An arginine stands out at this site, on a strand and next to a glutamate in sequence. It belongs to the target, an (S)-ureidoglycine aminohydrolase cupin domain-containing protein from Actinomycetes.

Target: MTDHLLAPNAVLQGADVALADNPLAPEDVVAGSPRSGIVSLAAVGDTEVGVWELGVGVVQDTEVDEAFVVLSGEATVDFADGTPSLELRAGSIGRLAAGARTTWTVRETLRKVYVA

Starting antibody Fv: VH: QVQLKQSGPGLVQPSQSLSITCTVSGFSLTDARIHWVRQSPGKGLEWLGVIFADGSEVYNTPFTSRLSINKDNSKSQVFFKMNSLQSNDTAIYYCAREEKSERGGLDYWGQGTLVTVSA VL: DILLTQSPVILSVSPGERVSFSCRASQSVTNYLHWYQQRTNGSPRLLIKYASTLVDGIPSRFSGSGSGTDFTLSINSVESEDIADYYCQQSKGLLLTFGAGTKLELK

A model of the two together, with the target as the first chain:
């Protein structure tokens, strides 16, 4: 059954959404033992709307084209190419370019709504 | 008033474990991070690890295999355990507070626990 | 790891003189650089946070400056109670590091 957790004309509380485990490759974990979770909520046109979470630690990643809103947590995103770092907290709205190589330093478990 | 009080043994035999309890008052462990730092003549101030408000732990790389930090929020206690001590682990061990969401340094320190690993 | 290099190792000054302590980071820490005083037999005491913010209760003769990789702690008129070791520490990374310290002594 291909269900969207967020039906048309409905609402969810992003803080309460249950997430599926999103295993991190060991080589991507630089410090700590962070856990990640993710869930797809809906397709809106050609985009996916979902919720993603990353626990305390340092993790490297290669990004996809996305916009996001941070619901909770605190993190710094550093870019390998020298692009100025992002400082994230609740209410932050951000954009990540496809292929960007990032390092996430998470100081409080960060939960975000993404559109990609 | 914020205080961190340390207890634990001062003399440890080689290859044994070190346990130190840091009891805090004047703040909640759910509002702060507790760091552990040791000080020795050879290495100066050396950061060992941290336990975050949510209980997450991060250790300095050389210590990941032999250090554990735990806490009991209801008892306002943080527990430091390090295994397999050798003579170069002789140092003064401190617990220290970082207020959550501050990244502003370690504003309150315990009195220190002198740990001597006998030769 | 972010290496913090403090210089000089020892500062010898007369009471009332201005003194400055240097800390250099191996890479930028922006303003996440803090200064501590440690008197003989005492625990470290936070003096300055975020490179330049004086901690409540610390005498105004202490000040800090700098950003990025080069930082300075200053005492504008040294008093005898200022005899101590002084350390810098960075919190830009999740793994904290300390400088090796500078000893302040009176002539």
């Amino acid at each position: 059954m291909t269900d969207h957790l967020l039906a048309p004309n409905a609402v969810l509380q992003g803080a309460d959404v249950a997430l599926a485990d999103n295993p991190l490759a060991p080589e991507d974990v630089v410090a700590g033992s962070p856990r990640s979770g993710i869930v797809s909520l809906a397709a809106v046109g050609d985009t996916e709307v979902g919720v993603w979470e990353l626990g305390v630690g340092v993790v490297q990643d290669t990004e996809v084209d996305e916009a996001f809103v941070v619901l909770s947590g605190e993190a710094t995103v550093d870019f390998a190419d020298g692009t100025p770092s992002l400082e994230l907290r609740a209410g932050s709205i951000g954009r990540l370019a496809a292929g960007a190589r990032t390092t996430w330093t998470v100081r409080e478990t960060l939960r975000k709504v993404y559109v990609a | 008033q914020v205080q961190l009080k340390q207890s634990g043994p001062g003399l440890v035999q080689p290859s044994q474990s070190l346990s130190i309890t840091c009891t805090v008052s004047g703040f909640s462990l759910t509002d702060a991070r507790i760091h552990w730092v040791r000080q020795s003549p050879g290495k100066g101030l050396e950061w060992l690890g941290v336990i975050f408000a949510d209980g997450s732990e991060v250790y300095n790389t050389p210590f990941t295999s032999r250090l554990s930090i735990n806490k009991d929020n209801s008892k306002s206690q943080v527990f430091f355990k390090m295994n397999s001590l050798q003579s170069n682990d002789t140092a003064i061990y401190y617990c220290a507070r970082e207020e959550k969401s501050e990244r502003g340094g370690l504003d309150y320190w315990g009195q220190g626990t002198l740990v001597t690993v006998s030769a | 790891d972010i290496l913090l290099t403090q210089s000089p190792v020892i500062l010898s000054v007369s009471p009332g003189e201005r003194v400055s302590f240097s800390c250099r980071a191996s890479q930028s820490v922006t303003n996440y650089l803090h200064w501590y005083q440690q008197r003989t037999n005492g625990s470290p005491r936070l003096l300055i946070k975020y490179a330049s913010t004086l901690v409540d209760g610390i005498p105004s003769r202490f000040s800090g400056s700098g950003s990025g990789t080069d930082f300075t702690l200053s005492i504008n008129s040294v008093e005898s109670e200022d005899i101590a070791d002084y350390y810098c520490q960075q919190s830009k990374g999740l793994l904290l590091t300390f400088g090796a310290g500078t000893k302040l002594e009176l002539k």

That arginine, Arg107, initially meets heavy-chain Phe52 and Arg103. Numbering runs sequentially along each chain. All structures and binding changes here come from computational predictions, not measurements.

## Variant 1

Binding-wise, the variant combining heavy-chain lysine 100 to arginine with light-chain lysine 92 to arginine and glycine 93 to serine is predicted to be improved. Heavy-chain Arg100 keeps lysine's packing against target Glu108 and adds a salt bridge. Light-chain Arg92 pairs with target Asp78 and hydrogen-bonds to Ser85, where lysine held nothing steadily. Light-chain position 93 stays unengaged. Arginine's longer reach plausibly helps, though no mutation is isolated. All three enter the baseline.

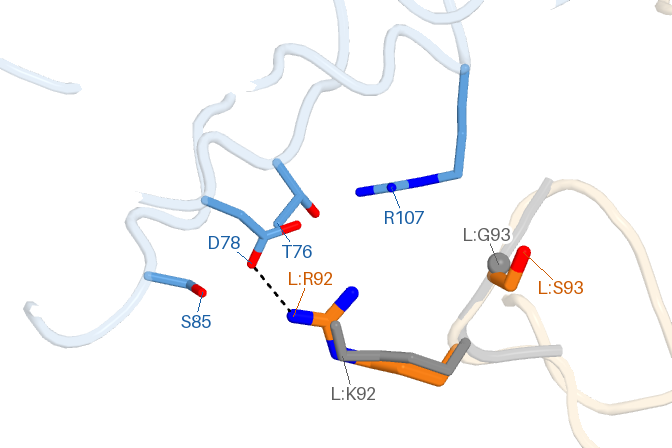
Light-chain lysine 92 to arginine and glycine 93 to serine, old side chains gray and new orange, with target Asp78 and Ser85 in blue. These views use one predicted model apiece and draw its polar contacts as dashes; some don't hold up in repeat predictions, and the text doesn't count them.

## Variant 2

If the baseline takes heavy-chain phenylalanine 52 to leucine and valine 58 to isoleucine, plus light-chain leucine 94 to isoleucine, it is expected to bind far less strongly. Heavy-chain Phe52 rested against target Val56 and Arg107, and light-chain Leu94 against target Gly57, Val58 and Thr105, while heavy-chain Val58 was peripheral. The variant cannot be placed reliably, so blaming the lost ring is conjecture.

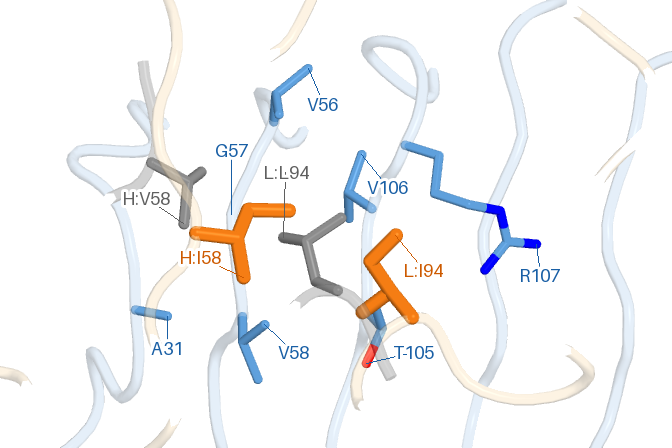
Light-chain leucine 94 to isoleucine and heavy-chain valine 58 to isoleucine, with target Val56, Gly57 and Thr105.

## Variant 3

Heavy-chain arginine 100 to tyrosine with light-chain arginine 92 to glutamine is expected to weaken the complex. Neither replacement holds a lasting contact. The salt bridges to target Glu108 and Asp78 disappear, along with the hydrogen bond to Ser85, and heavy-chain Ser101 loses its bond to Glu108. These carboxylates seem to prefer cationic partners.

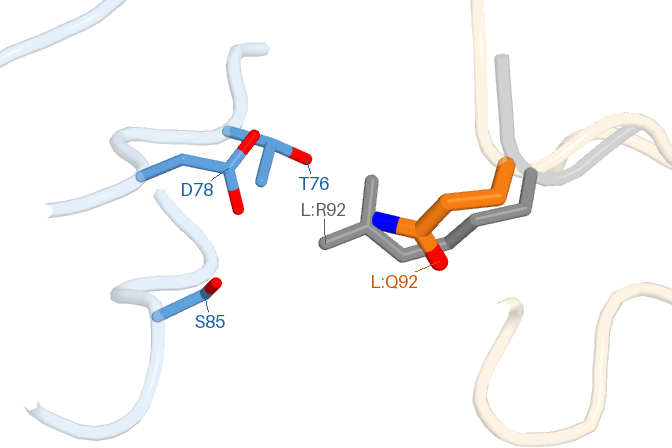
Light-chain arginine 92 to glutamine, with target Thr76, Asp78 and Ser85.

## Variant 4

Heavy-chain arginine 103 to leucine seems highly unfavorable to predicted binding. The arginine paired with target Glu87 and lay against target Arg107 despite their like charges, as guanidinium groups can. No dependable arrangement emerges for leucine, which suggests that a hydrophobic side chain cannot replace those interactions.

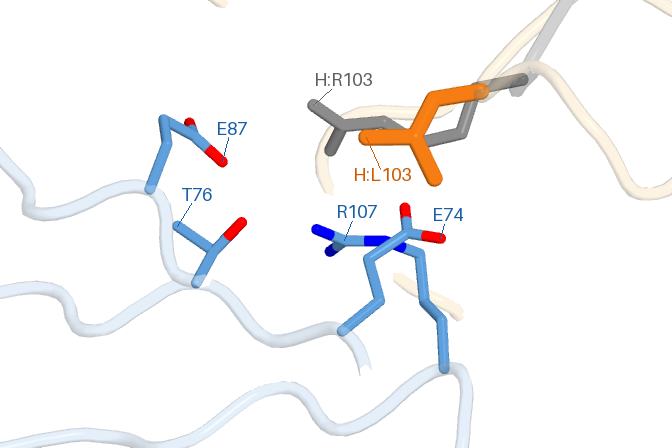
Heavy-chain arginine 103 to leucine, with target Glu87 and Arg107.

## Variant 5

Modelled binding improves with heavy-chain valine 58 to isoleucine and light-chain leucine 94 to alanine. Isoleucine adds a glancing contact with target Gly57, while alanine gives up leucine's packing and only brushes target Val58 and Thr105. Heavy-chain Ser101 loses its hydrogen bond to target Glu108, and heavy-chain Arg33 approaches the like-charged target Arg107. These contacts do not explain the gain. Both mutations carry forward.

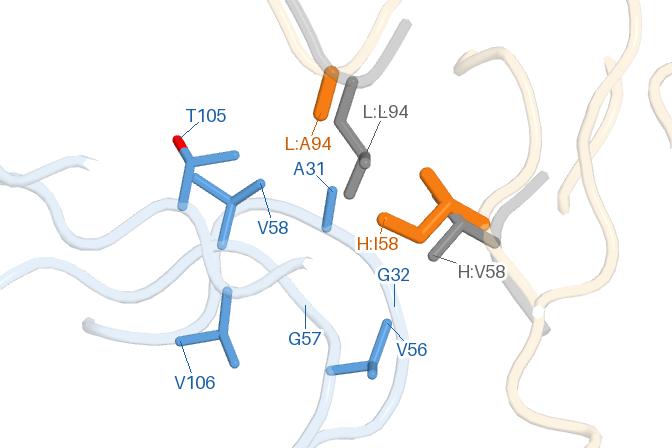
Light-chain leucine 94 to alanine and heavy-chain valine 58 to isoleucine, with target Gly57, Val58 and Thr105.

## Variant 6

If the baseline takes heavy-chain glutamate 57 to glutamine, it is predicted to bind about as strongly. Glutamate skims the target loop at Gly32 and Ser33, and glutamine skims only Gly32. Charge apparently matters little at this edge, and the glutamate stays.

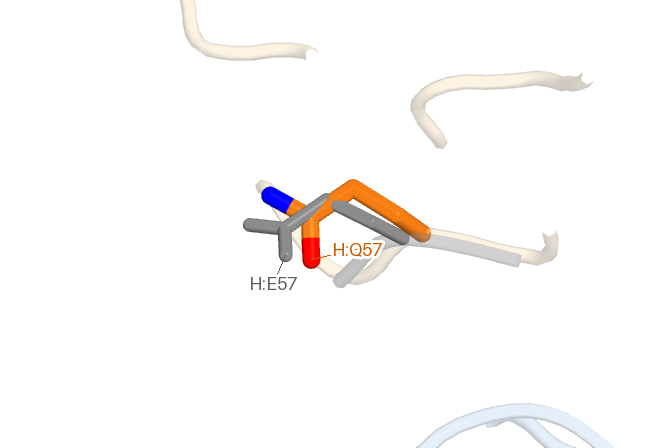
Heavy-chain glutamate 57 to glutamine, with no target residue near enough to draw.

## Variant 7

Heavy-chain serine 101 to glycine with arginine 103 to aspartate is expected to weaken the complex. In this baseline, Arg103 hydrogen-bonds to target Thr76 besides pairing with Glu87. Aspartate trades both for a salt bridge to target Arg107, but sits near target Glu74, which probably repels it. Glycine keeps a faint contact with Glu74 and loses one with Glu108. The comparison cannot separate the two mutations.

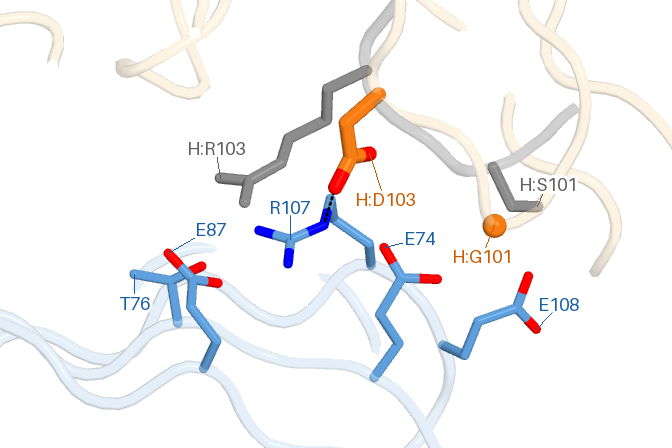
Heavy-chain arginine 103 to aspartate and serine 101 to glycine, with target Glu74, Glu87 and Arg107.

## Variant 8

Light-chain tyrosine 32 to asparagine with arginine 92 to isoleucine appears very unfavorable to computed binding. The tyrosine only grazed target Glu87, whereas the arginine held target Asp78 and Ser85. Losing those polar bonds is the likelier cause, but the new complex is too uncertain to inspect.

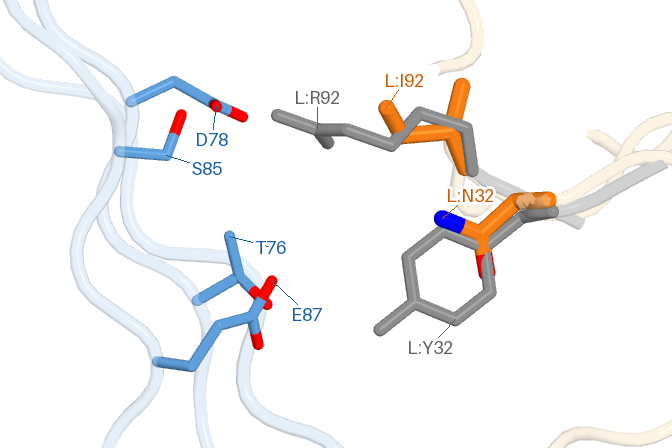
Light-chain arginine 92 to isoleucine and tyrosine 32 to asparagine, laid onto the earlier design's pose, with target Asp78, Ser85 and Glu87.

## Variant 9

Predicted binding is essentially unchanged by light-chain tyrosine 32 to phenylalanine. The marginal contact with target Glu87 goes with the hydroxyl, so it probably contributes little. The baseline keeps tyrosine.

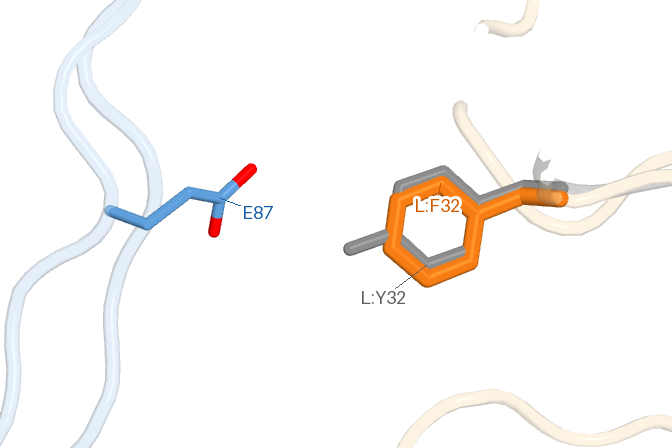
Light-chain tyrosine 32 to phenylalanine, with target Glu87.

## Variant 10

With heavy-chain phenylalanine 52 to methionine and isoleucine 58 to leucine, plus light-chain tyrosine 32 to asparagine, the antibody is expected to bind much less strongly. Its position on the target is unresolved. Of the three original residues, only Phe52 packed substantially, so a flat ring may suit target Val56 and Arg107 better than a flexible chain. The other mutations could also contribute.

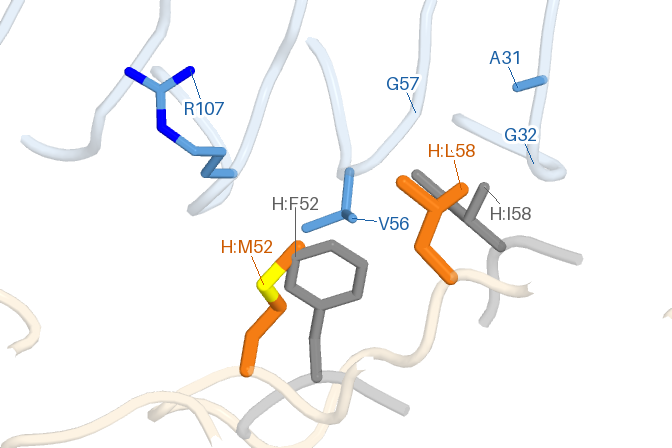
Heavy-chain isoleucine 58 to leucine and phenylalanine 52 to methionine, with target Val56, Gly57 and Arg107.

## Variant 11

Heavy-chain serine 101 to glycine with light-chain tyrosine 32 to glutamine is expected to strengthen the complex. Glycine brushes target Glu74 and Glu108 just as serine did, and glutamine drops the faint contact with target Glu87. The contacts offer no explanation, although glycine might let CDR-H3 settle more comfortably. Both mutations join the baseline.

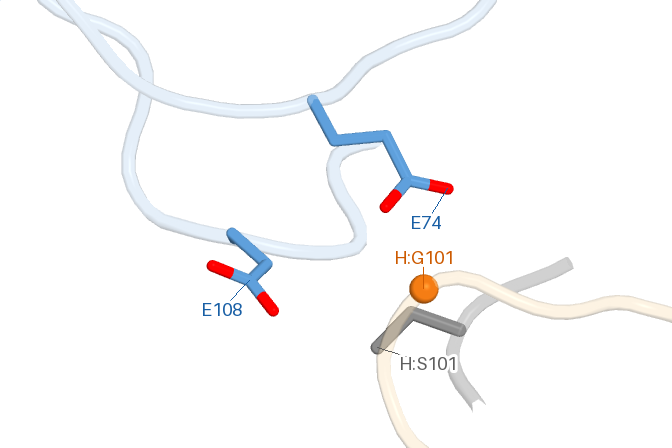
Heavy-chain serine 101 to glycine, with target Glu74 and Glu108.

## Variant 12

Heavy-chain aspartate 54 to serine and arginine 103 to lysine, with light-chain alanine 94 to serine, seem strongly unfavorable to modelled binding. The aspartate and alanine touched the target only lightly, while the arginine engaged target Thr76, Glu87 and Arg107. Lysine keeps the charge but lacks the flat, multiply hydrogen-bonding guanidinium. That may be the problem, though there is no trustworthy geometry to check.

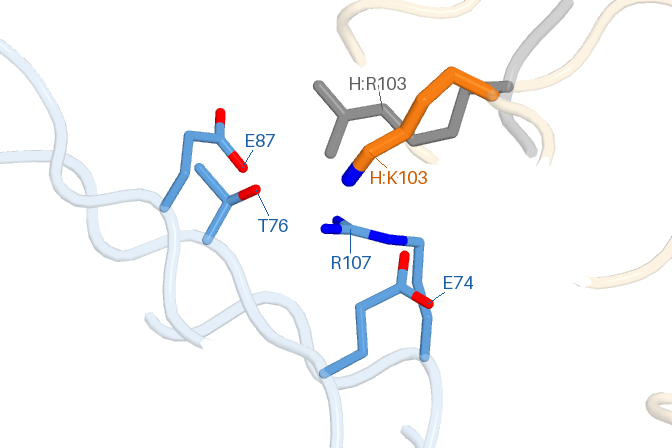
Heavy-chain arginine 103 to lysine, laid onto the earlier design's pose, with target Thr76, Glu87 and Arg107.

## Variant 13

Predicted binding is severely impaired by heavy-chain arginine 33 to tyrosine with arginine 103 to aspartate. Baseline Arg33 forms a salt bridge with target Glu74, so the pair removes partners for both Glu74 and Glu87 and adds a negative charge. An electrostatic mismatch is plausible, but no reliable binding mode is found.

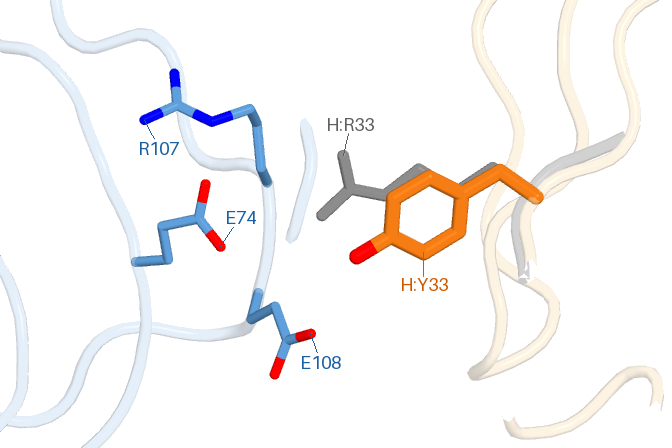
Heavy-chain arginine 33 to tyrosine, laid onto the earlier design's pose, with target Glu74, Arg107 and Glu108.

## Variant 14

If the baseline takes heavy-chain aspartate 54 to leucine and arginine 103 to lysine, it is expected to bind far less strongly. The aspartate merely skirted target Val56 and Thr109, and the new contacts cannot be assigned with confidence. Lysine is the mutation shared with variant 12, again suggesting that charge alone is insufficient here, although it is never tested by itself.

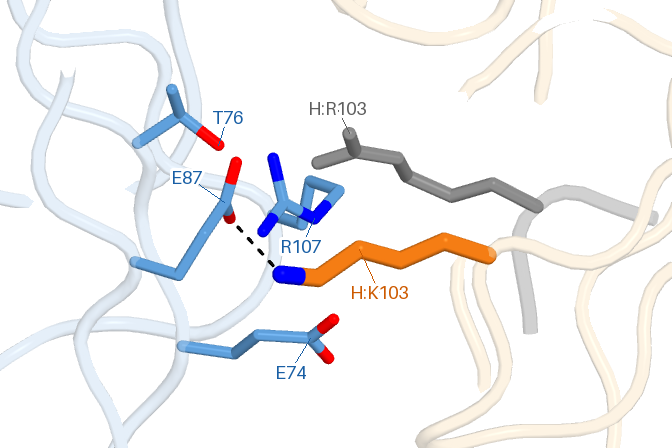
Heavy-chain arginine 103 to lysine, with target Thr76, Glu87 and Arg107.

## Variant 15

Light-chain glutamine 32 to tyrosine is expected to strengthen the complex, and it is kept. Tyrosine regains its slight contact with target Glu87. Since phenylalanine did about as well earlier, the ring probably matters more than that contact. This reversion also leaves heavy-chain Gly101 as the only difference from variant 5, pointing to glycine as the source of the gain in variant 11.

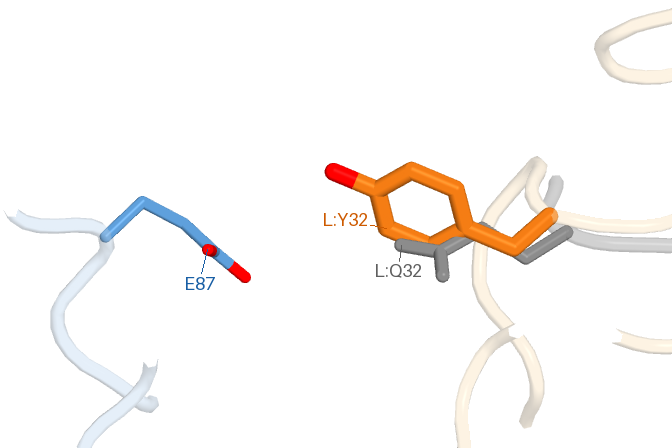
Light-chain glutamine 32 to tyrosine, with target Glu87.

## What the target wants

Variant 15 is the best overall, with a confidently modelled interface and far better predicted binding than the start. It carries heavy-chain Ile58, Arg100 and Gly101, and light-chain Arg92, Ser93 and Ala94.

Final design: VH: QVQLKQSGPGLVQPSQSLSITCTVSGFSLTDARIHWVRQSPGKGLEWLGVIFADGSEIYNTPFTSRLSINKDNSKSQVFFKMNSLQSNDTAIYYCAREERGERGGLDYWGQGTLVTVSA VL: DILLTQSPVILSVSPGERVSFSCRASQSVTNYLHWYQQRTNGSPRLLIKYASTLVDGIPSRFSGSGSGTDFTLSINSVESEDIADYYCQQSRSALLTFGAGTKLELK

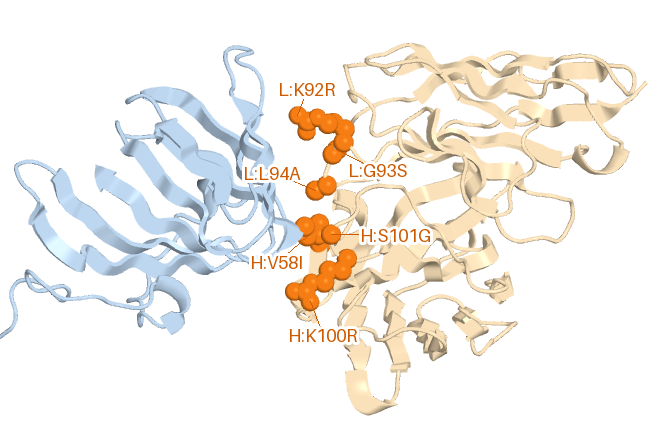
The final complex, target pale blue and binder pale orange, with side chains that differ from the start as orange spheres.

The predictions favor arginines facing the acidic residues around target Arg107. Heavy-chain Arg103 engages target Glu87 and Thr76, heavy-chain Arg100 pairs with Glu108, and heavy-chain Arg33 bridges Glu74 and Glu108. Light-chain Arg92 holds target Asp78 and Ser85. Alongside these, heavy-chain Phe52 lays an aromatic ring against target Val56 and Arg107, while heavy-chain Ser56 and Ile58 cover target Val56 and Gly57, respectively.

They also favor glycine at heavy-chain 101 and an aromatic residue at light-chain 32, despite little direct contact. They argue against aliphatic replacements for heavy-chain Phe52, though these appear only in combinations, and against giving up the interface arginines, above all heavy-chain Arg103, even for lysine.